The target was a DUF5615 domain-containing protein from Actinomycetota, or possibly one domain of it. Its binding site combined a helix face, adjoining strands with hydrophobic side chains, and loops bearing serine and asparagine.

Target sequence: MKLALDHHYSRRIAEQLRELGHDVVAAVEVGWETMEDTDVLDRCRDEGRALLTNNVADFALIARRWQESGQEHLGIVFTSDSSMPRTMDTIGRYVEVLDDLMSQYPGRLAFAGRVHWLNG

The starting design was a three-helix minibinder of 70 residues: DLRARLAVRAGKRAFREFIRLKERNPGDRRITRALTRRAFRQFEGARRIIAAAHPDETVDEYLAEVIYGP

The predicted pose of the binder on its target:
């Protein structure tokens, strides 16, 4: 799996996952932080990436509209601050959990159309 | 499991309400943001119930049913 972190996540998560051999970008590294949500998901599909986001309801709606129109995303991984806080102290936890997930599903299409709630 | 089924129904209801109101108010970001927060709380609440009832299972099938189901 290739992964993109939306702009709410630290670039250090992406950096450390790349050190482990994963293909990961953070939105803040590539200038996506001002893009509309639909444009973010479309870019992820074009680059062969699943998306990590905490904006559950908006991306859930986008995913539903894509299914209705016959389009398919390459995976959306959801978090919440209650299950996976986004602080400097949790970067290591994010790296551990995402390394495990990406190692379990190495194929580019492994998460195609799938929605997943990440648990810490 | 009855609690998990009730959680799925509540999540679906909240998501359908979010969709309906967003479609009726497409340019109103303030209304959309408030509805997004309410829908998110329902998703999170349902996740916690299912995780407690099925600690060895992912909630992905529940989440897919809420998002994509009728």
């Amino acid at each position: 799996m290739k992964l993109a972190l939306d702009h709410h996540y630290s670039r250090r998560i992406a950096e450390q996952l790349r050190e482990l051999g994963h293909d990961v970008v953070a939105a803040v590294e590539v200038g996506w932080e001002t893009m509309e949500d639909t444009d973010v998901l479309d870019r992820c599909r074009d680059e062969g990436r699943a998306l990590l986001t905490n904006n559950v309801a908006d991306f859930a709606l986008i995913a539903r509209r894509w299914q209705e129109s016959g389009q398919e995303h390459l995976g959306i991984v959801f978090t919440s601050d209650s299950s996976m806080p986004r602080t400097m102290d949790t970067i290591g936890r994010y790296v551990e959990v995402l390394d495990d997930l990406m190692s379990q599903y190495p194929g580019r299409l492994a998460f195609a159309g799938r929605v997943h709630w990440l648990n810490g | 499991d009855l609690r998990a089924r009730l959680a799925v129904r509540a999540g679906k209801r909240a998501f359908r309400e979010f969709i309906r109101l967003k479609e009726r108010n497409p340019g109103d970001r303030r209304i959309t943001r408030a509805l997004t927060r309410r829908a998110f709380r329902q998703f999170e609440g349902a996740r916690r119930i299912i995780a407690a009832a099925h600690p060895d299972e992912t909630v992905d099938e529940y989440l897919a049913e809420v998002i994509y189901g009728p």

Nothing was measured; all structures and effects on binding were computed. Each trial altered the baseline, the best design up to that point, and every mutation was made in the binder.

## Trial 1: Y68R

In the binder's third helix, Y68 lay against target A63, R64 and Q67 and hydrogen-bonded to H73. The predicted effect of Y68R on binding was detrimental. Arginine kept only the Q67 contact, suggesting that a flexible, charged chain substituted poorly for the ring and its hydroxyl.

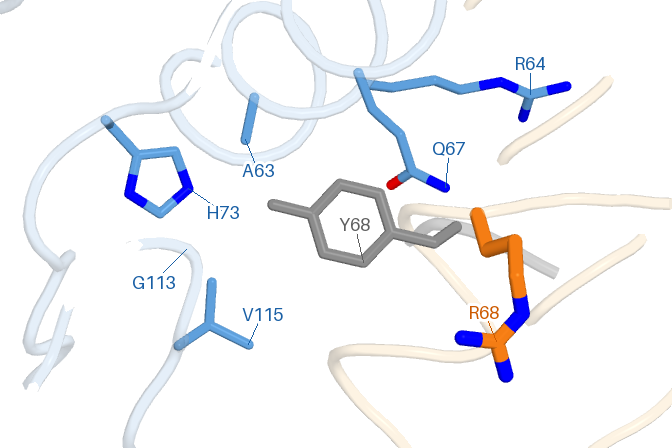
Y68R near target A63, R64, Q67 and H73, with the old side chain gray, the new one orange and target residues blue. Each close-up shows one of several predicted models, with close polar atoms joined by dashes; only those that persist from model to model count as bonds in the text.

## Trial 2: T36I and L63V

Binder T36, in the second helix, touched target A57 and hydrogen-bonded to D58, while L63, in the third, met target F78, V115 and W117. Compared with the baseline, T36I with L63V produced looser modelled binding. Isoleucine retained A57 but could not form the hydrogen bond, and the shorter valine lost F78 and only grazed V115 and W117. Either loss could have been responsible.

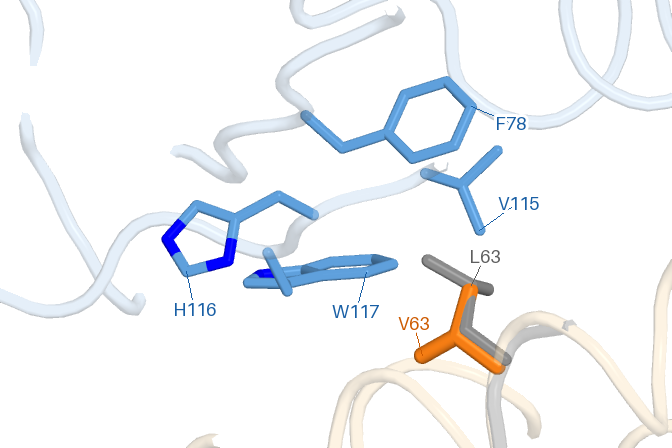
L63V beside target F78, V115, H116 and W117.

## Trial 3: I67Y

I67 of the binder's third helix nestled among target A60, R64 and V115, its backbone hydrogen-bonded to R64. In the I67Y variant, the binder's predicted hold on the target was far weaker. The complex could not be modelled reliably, so the new contacts were unknown, but the ring was perhaps too large for the space.

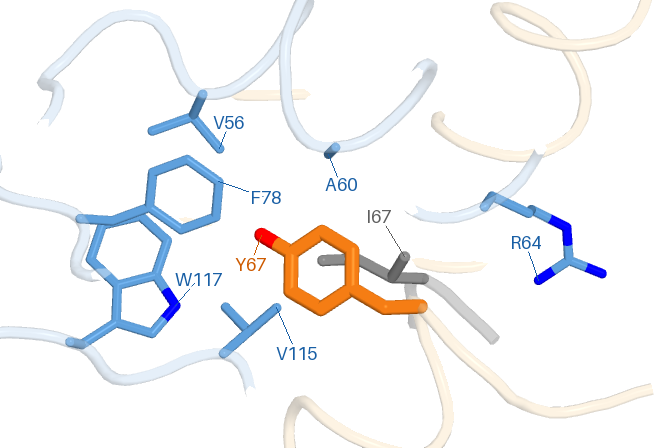
I67Y among target A60, R64, F78 and V115.

## Trial 4: G69N

G69, in the binder's tail, made a backbone hydrogen bond to target R64. In silico, G69N lowered affinity for the target. Asparagine merely brushed R64 and the bond disappeared, although binder I19 and P70 gained contact with that residue. Glycine's flexibility may have helped to orient the backbone.

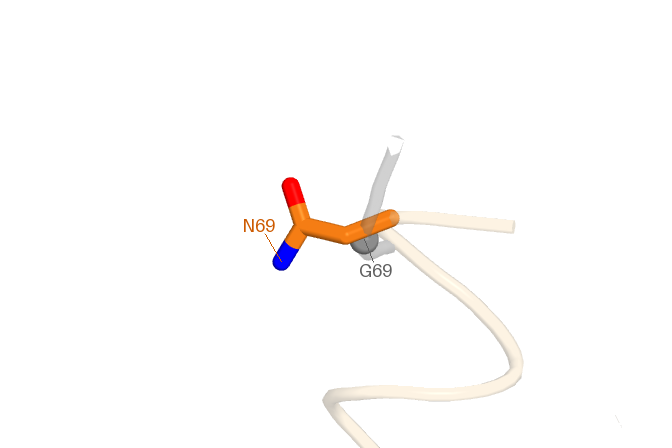
G69N, with no target residue close enough to be drawn.

## Trial 5: P26R and E44D

Binder P26 occupied a loop with no lasting target contact, and E44, in the second helix, hydrogen-bonded to target S80 and S82. P26R with E44D appeared to leave predicted affinity much higher, and both entered the baseline.

Aspartate kept both serine bonds and also lay against target W117, while binder R47 gained a hydrogen bond to S82. R26 remained disengaged. The shorter acid may have allowed a closer fit, but neither mutation was tried alone.

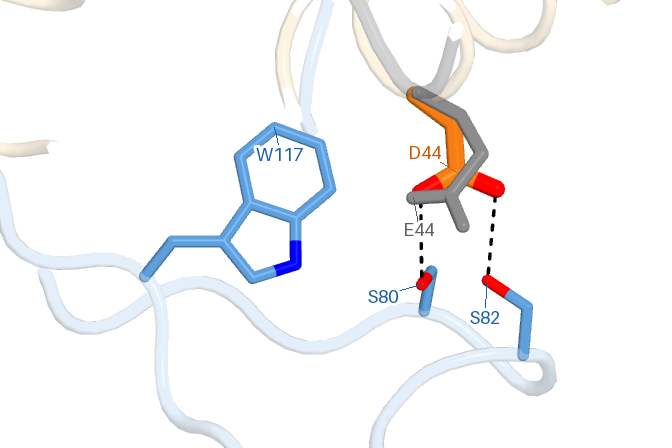
E44D beside target S80, S82 and W117.

## Trial 6: F43Y

F43, in the binder's second helix, rested on target V56, A57, A60 and W117. The computed effect of F43Y on binding was severely detrimental. No trustworthy arrangement of the complex emerged. Since tyrosine adds only a hydroxyl, this nonpolar patch probably lacked either room or a bonding partner for it.

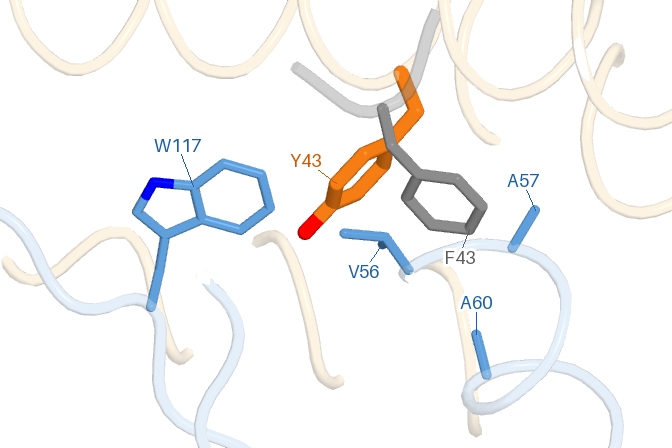
F43Y with target V56, A57, A60 and W117.

## Trial 7: F40N

One helical turn away, binder F40 contacted target V56 and S80. Relative to the baseline, F40N produced tighter predicted binding, and it was carried forward. Asparagine hydrogen-bonded to target N55 and to the backbone of V56 and A57. The small amide presumably satisfied polar groups at the start of the target helix, which a phenyl ring could not do.

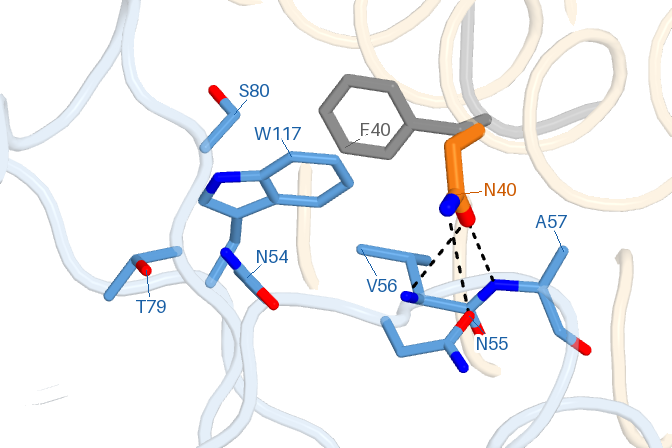
F40N near target N55, V56, A57 and S80.

## Trial 8: I67W

Binder I67 still sat against target A60, R64 and V115. In the I67W variant, the modelled grip on the target was much weaker. Tryptophan found no stable contact, binder F43 lost target A60 and W117, and binder R29 formed a salt bridge with target E36. These distant changes suggested that the binder had shifted, consistent with a space too small for either tryptophan or tyrosine.

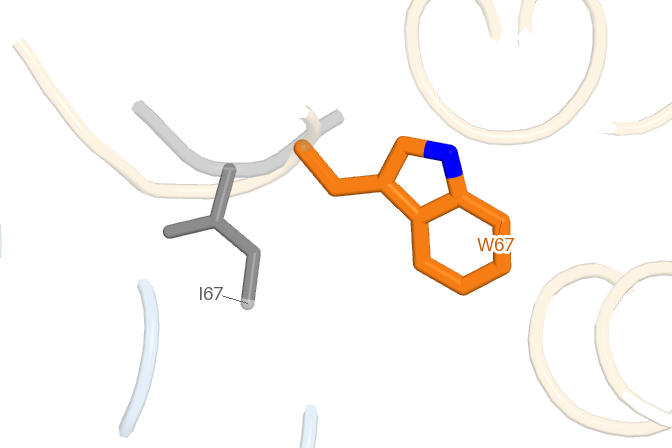
I67W, with the old binder laid onto the new pose and no target residue near enough to draw.

## Trial 9: V59I

V59, in the binder's third helix, touched target W117. By calculation, V59I did not appreciably alter affinity, and valine stayed. Isoleucine met the same residue, its extra carbon apparently finding nothing further to engage.

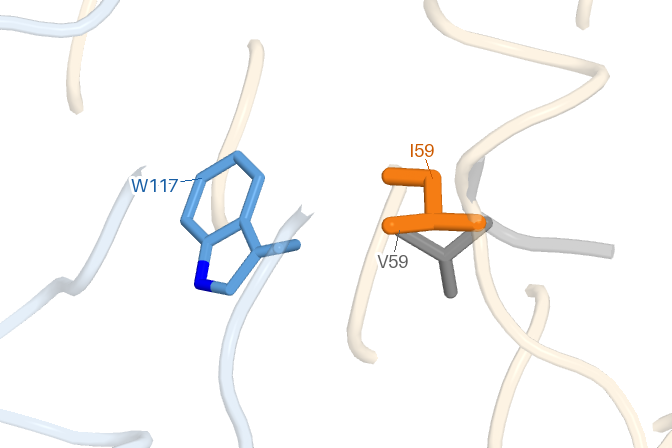
V59I beside target W117.

## Trial 10: D44I and L63G

Binder D44 bonded to target S80 and S82 and touched W117, while binder L63 covered target F78, V115 and W117. Together, D44I and L63G seemed to leave computed affinity far lower. Isoleucine touched S80 and W117 without hydrogen bonds, glycine scarcely reached V115, and binder F43 lost target A60 and W117. Both polar and nonpolar losses plausibly contributed, in unknown shares.

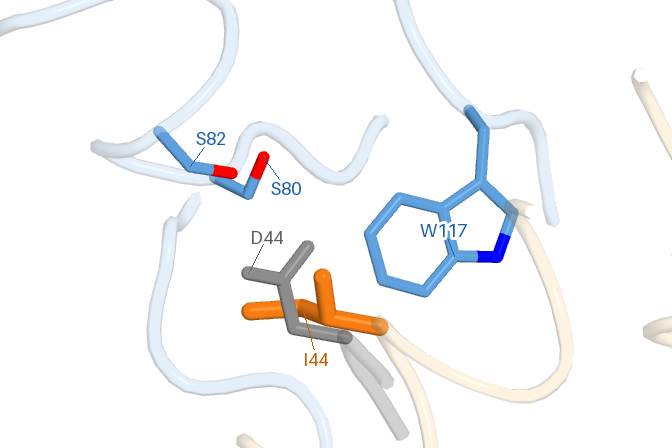
D44I with target S80, S82 and W117.

## Trial 11: F43V and Y68I

Binder F43 spanned target V56, A57, A60 and W117, and binder Y68 engaged target A63, R64, Q67 and H73. The predicted effect of F43V with Y68I was strongly detrimental. Valine reached only W117, and isoleucine gave up A63 and the H73 bond. The branched chains probably lacked the reach of the rings, though their separate costs were not resolved.

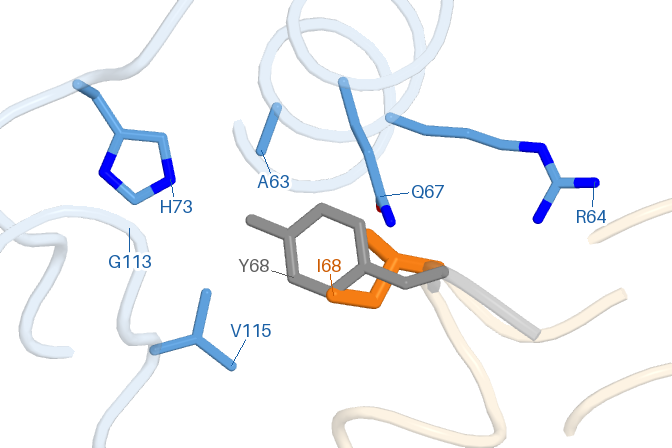
Y68I near target A63, R64, Q67 and H73.

## Trial 12: D1N and R47H

The binder's terminal D1 had no regular target partner, whereas its second-helix R47 hydrogen-bonded to target S82 and lay against S83 and W117. D1N with R47H produced modelled binding about equivalent to the baseline's, and neither was kept. Histidine retained W117 and bonded to target N119 instead, which may have offset the lost serine contacts.

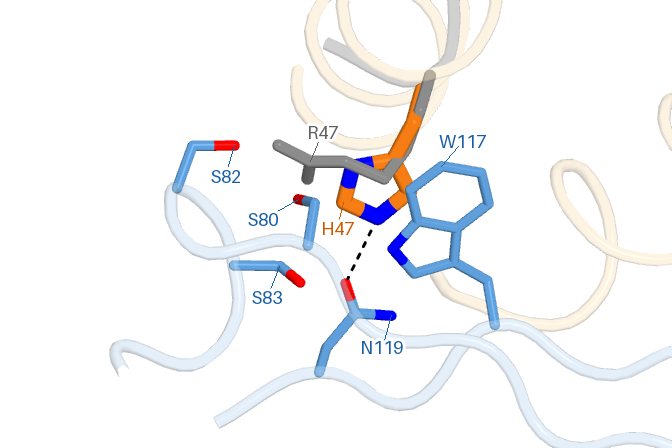
R47H among target S82, S83, W117 and N119.

## Trial 13: R29P and I50L

Neither R29 nor I50, toward opposite ends of the binder's second helix, consistently touched the target. In the variant carrying R29P and I50L, the predicted hold was essentially unchanged, and the baseline stood. The new residues also stayed clear of the target, which likely explained the result.

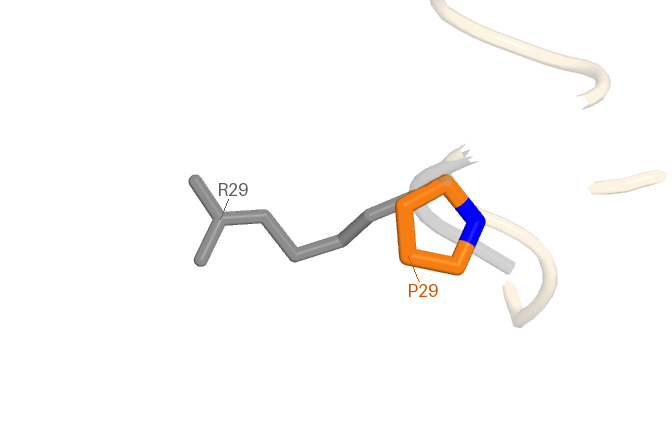
R29P, with no target residue within drawing distance.

## Trial 14: D44W and R47N

Binder D44 hydrogen-bonded to target S80 and S82, binder R47 also bonded to S82, and both touched W117. In silico, D44W with R47N reduced affinity. Both replacements still met W117, and tryptophan touched S80, but the serine bonds were gone. Added bulk apparently did not compensate, although neither mutation could be blamed individually.

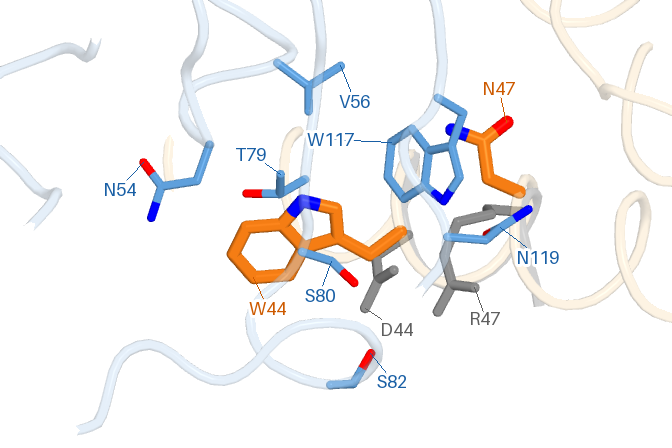
D44W and R47N near target S80, S82, W117 and N119.

## Trial 15: A39L

A39, in the binder's second helix, only skimmed target A57. A39L seemed to leave predicted affinity about where it was, and it was not adopted. Leucine made fuller contact with A57, while binder D60 lost its salt bridge to target R114 and binder F15 replaced Y68 against target R64. These changes may have been minor or may have cancelled out.

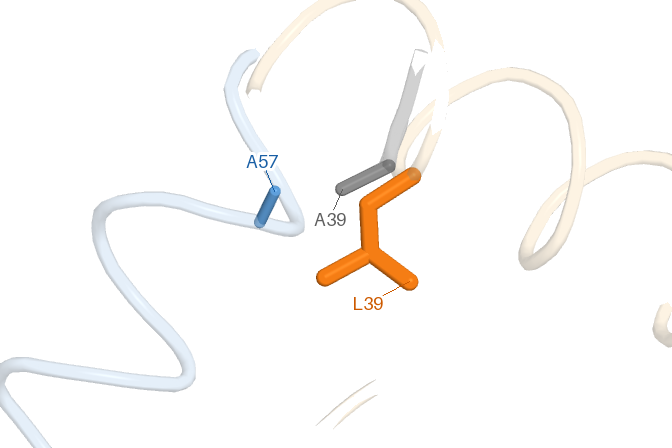
A39L beside target A57.

## Trial 16: D56P

Binder D56 lay in the loop before the third helix, without sustained target contact. The computed effect of D56P on binding was neutral, so aspartate remained. Proline likewise found no partner. The bridge from binder D60 to target R114 was again lost, suggesting that it contributed little.

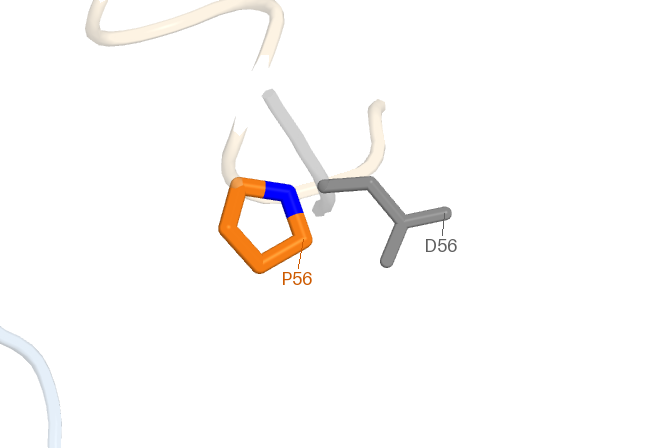
D56P, with no target residue close enough to appear.

## The design and its interface

The best design overall carried P26R, E44D and F40N. Its interface was modelled with confidence, and it was predicted to bind far better than the starting design.

Final sequence: DLRARLAVRAGKRAFREFIRLKERNRGDRRITRALTRRANRQFDGARRIIAAAHPDETVDEYLAEVIYGP

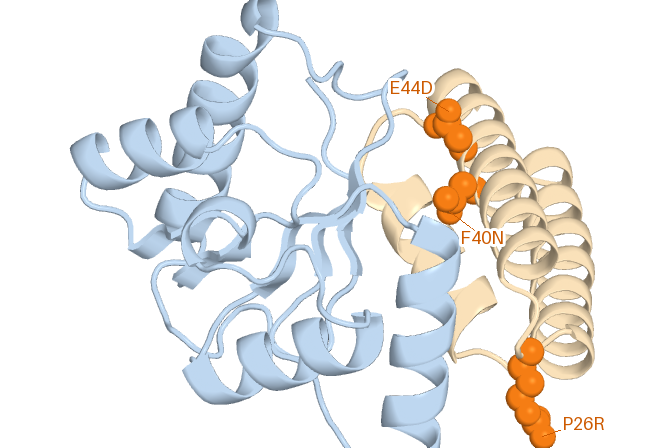
The whole final complex, with the target pale blue, the binder pale orange and side chains that differ from the start as orange spheres.

The predictions favored a closely fitted hydrophobic center: phenylalanine at binder position 43 over target V56, A57, A60 and W117, leucine at 63 against the target's strands, and isoleucine at 67 between its helix and V115. The case for leucine rested only on paired mutations. Binder F15, F18 and I19 covered target L61, and binder K22 paired with target D58, but these were never varied.

Around that center, the predictions favored well-placed hydrogen bonds: asparagine at binder position 40 for target N55 and the adjoining backbone, aspartate at 44 (introduced alongside P26R) for target S80 and S82, tyrosine at 68 for target H73, and glycine at 69 for a backbone bond to target R64. Binder positions 39, 47 and 59 tolerated some change. The changes to avoid, by the same predictions, were large aromatics at 67, a hydroxyl on the ring at 43, arginine at 68, asparagine at 69, and combinations that shrank the central side chains or removed the bonds to the target's serines.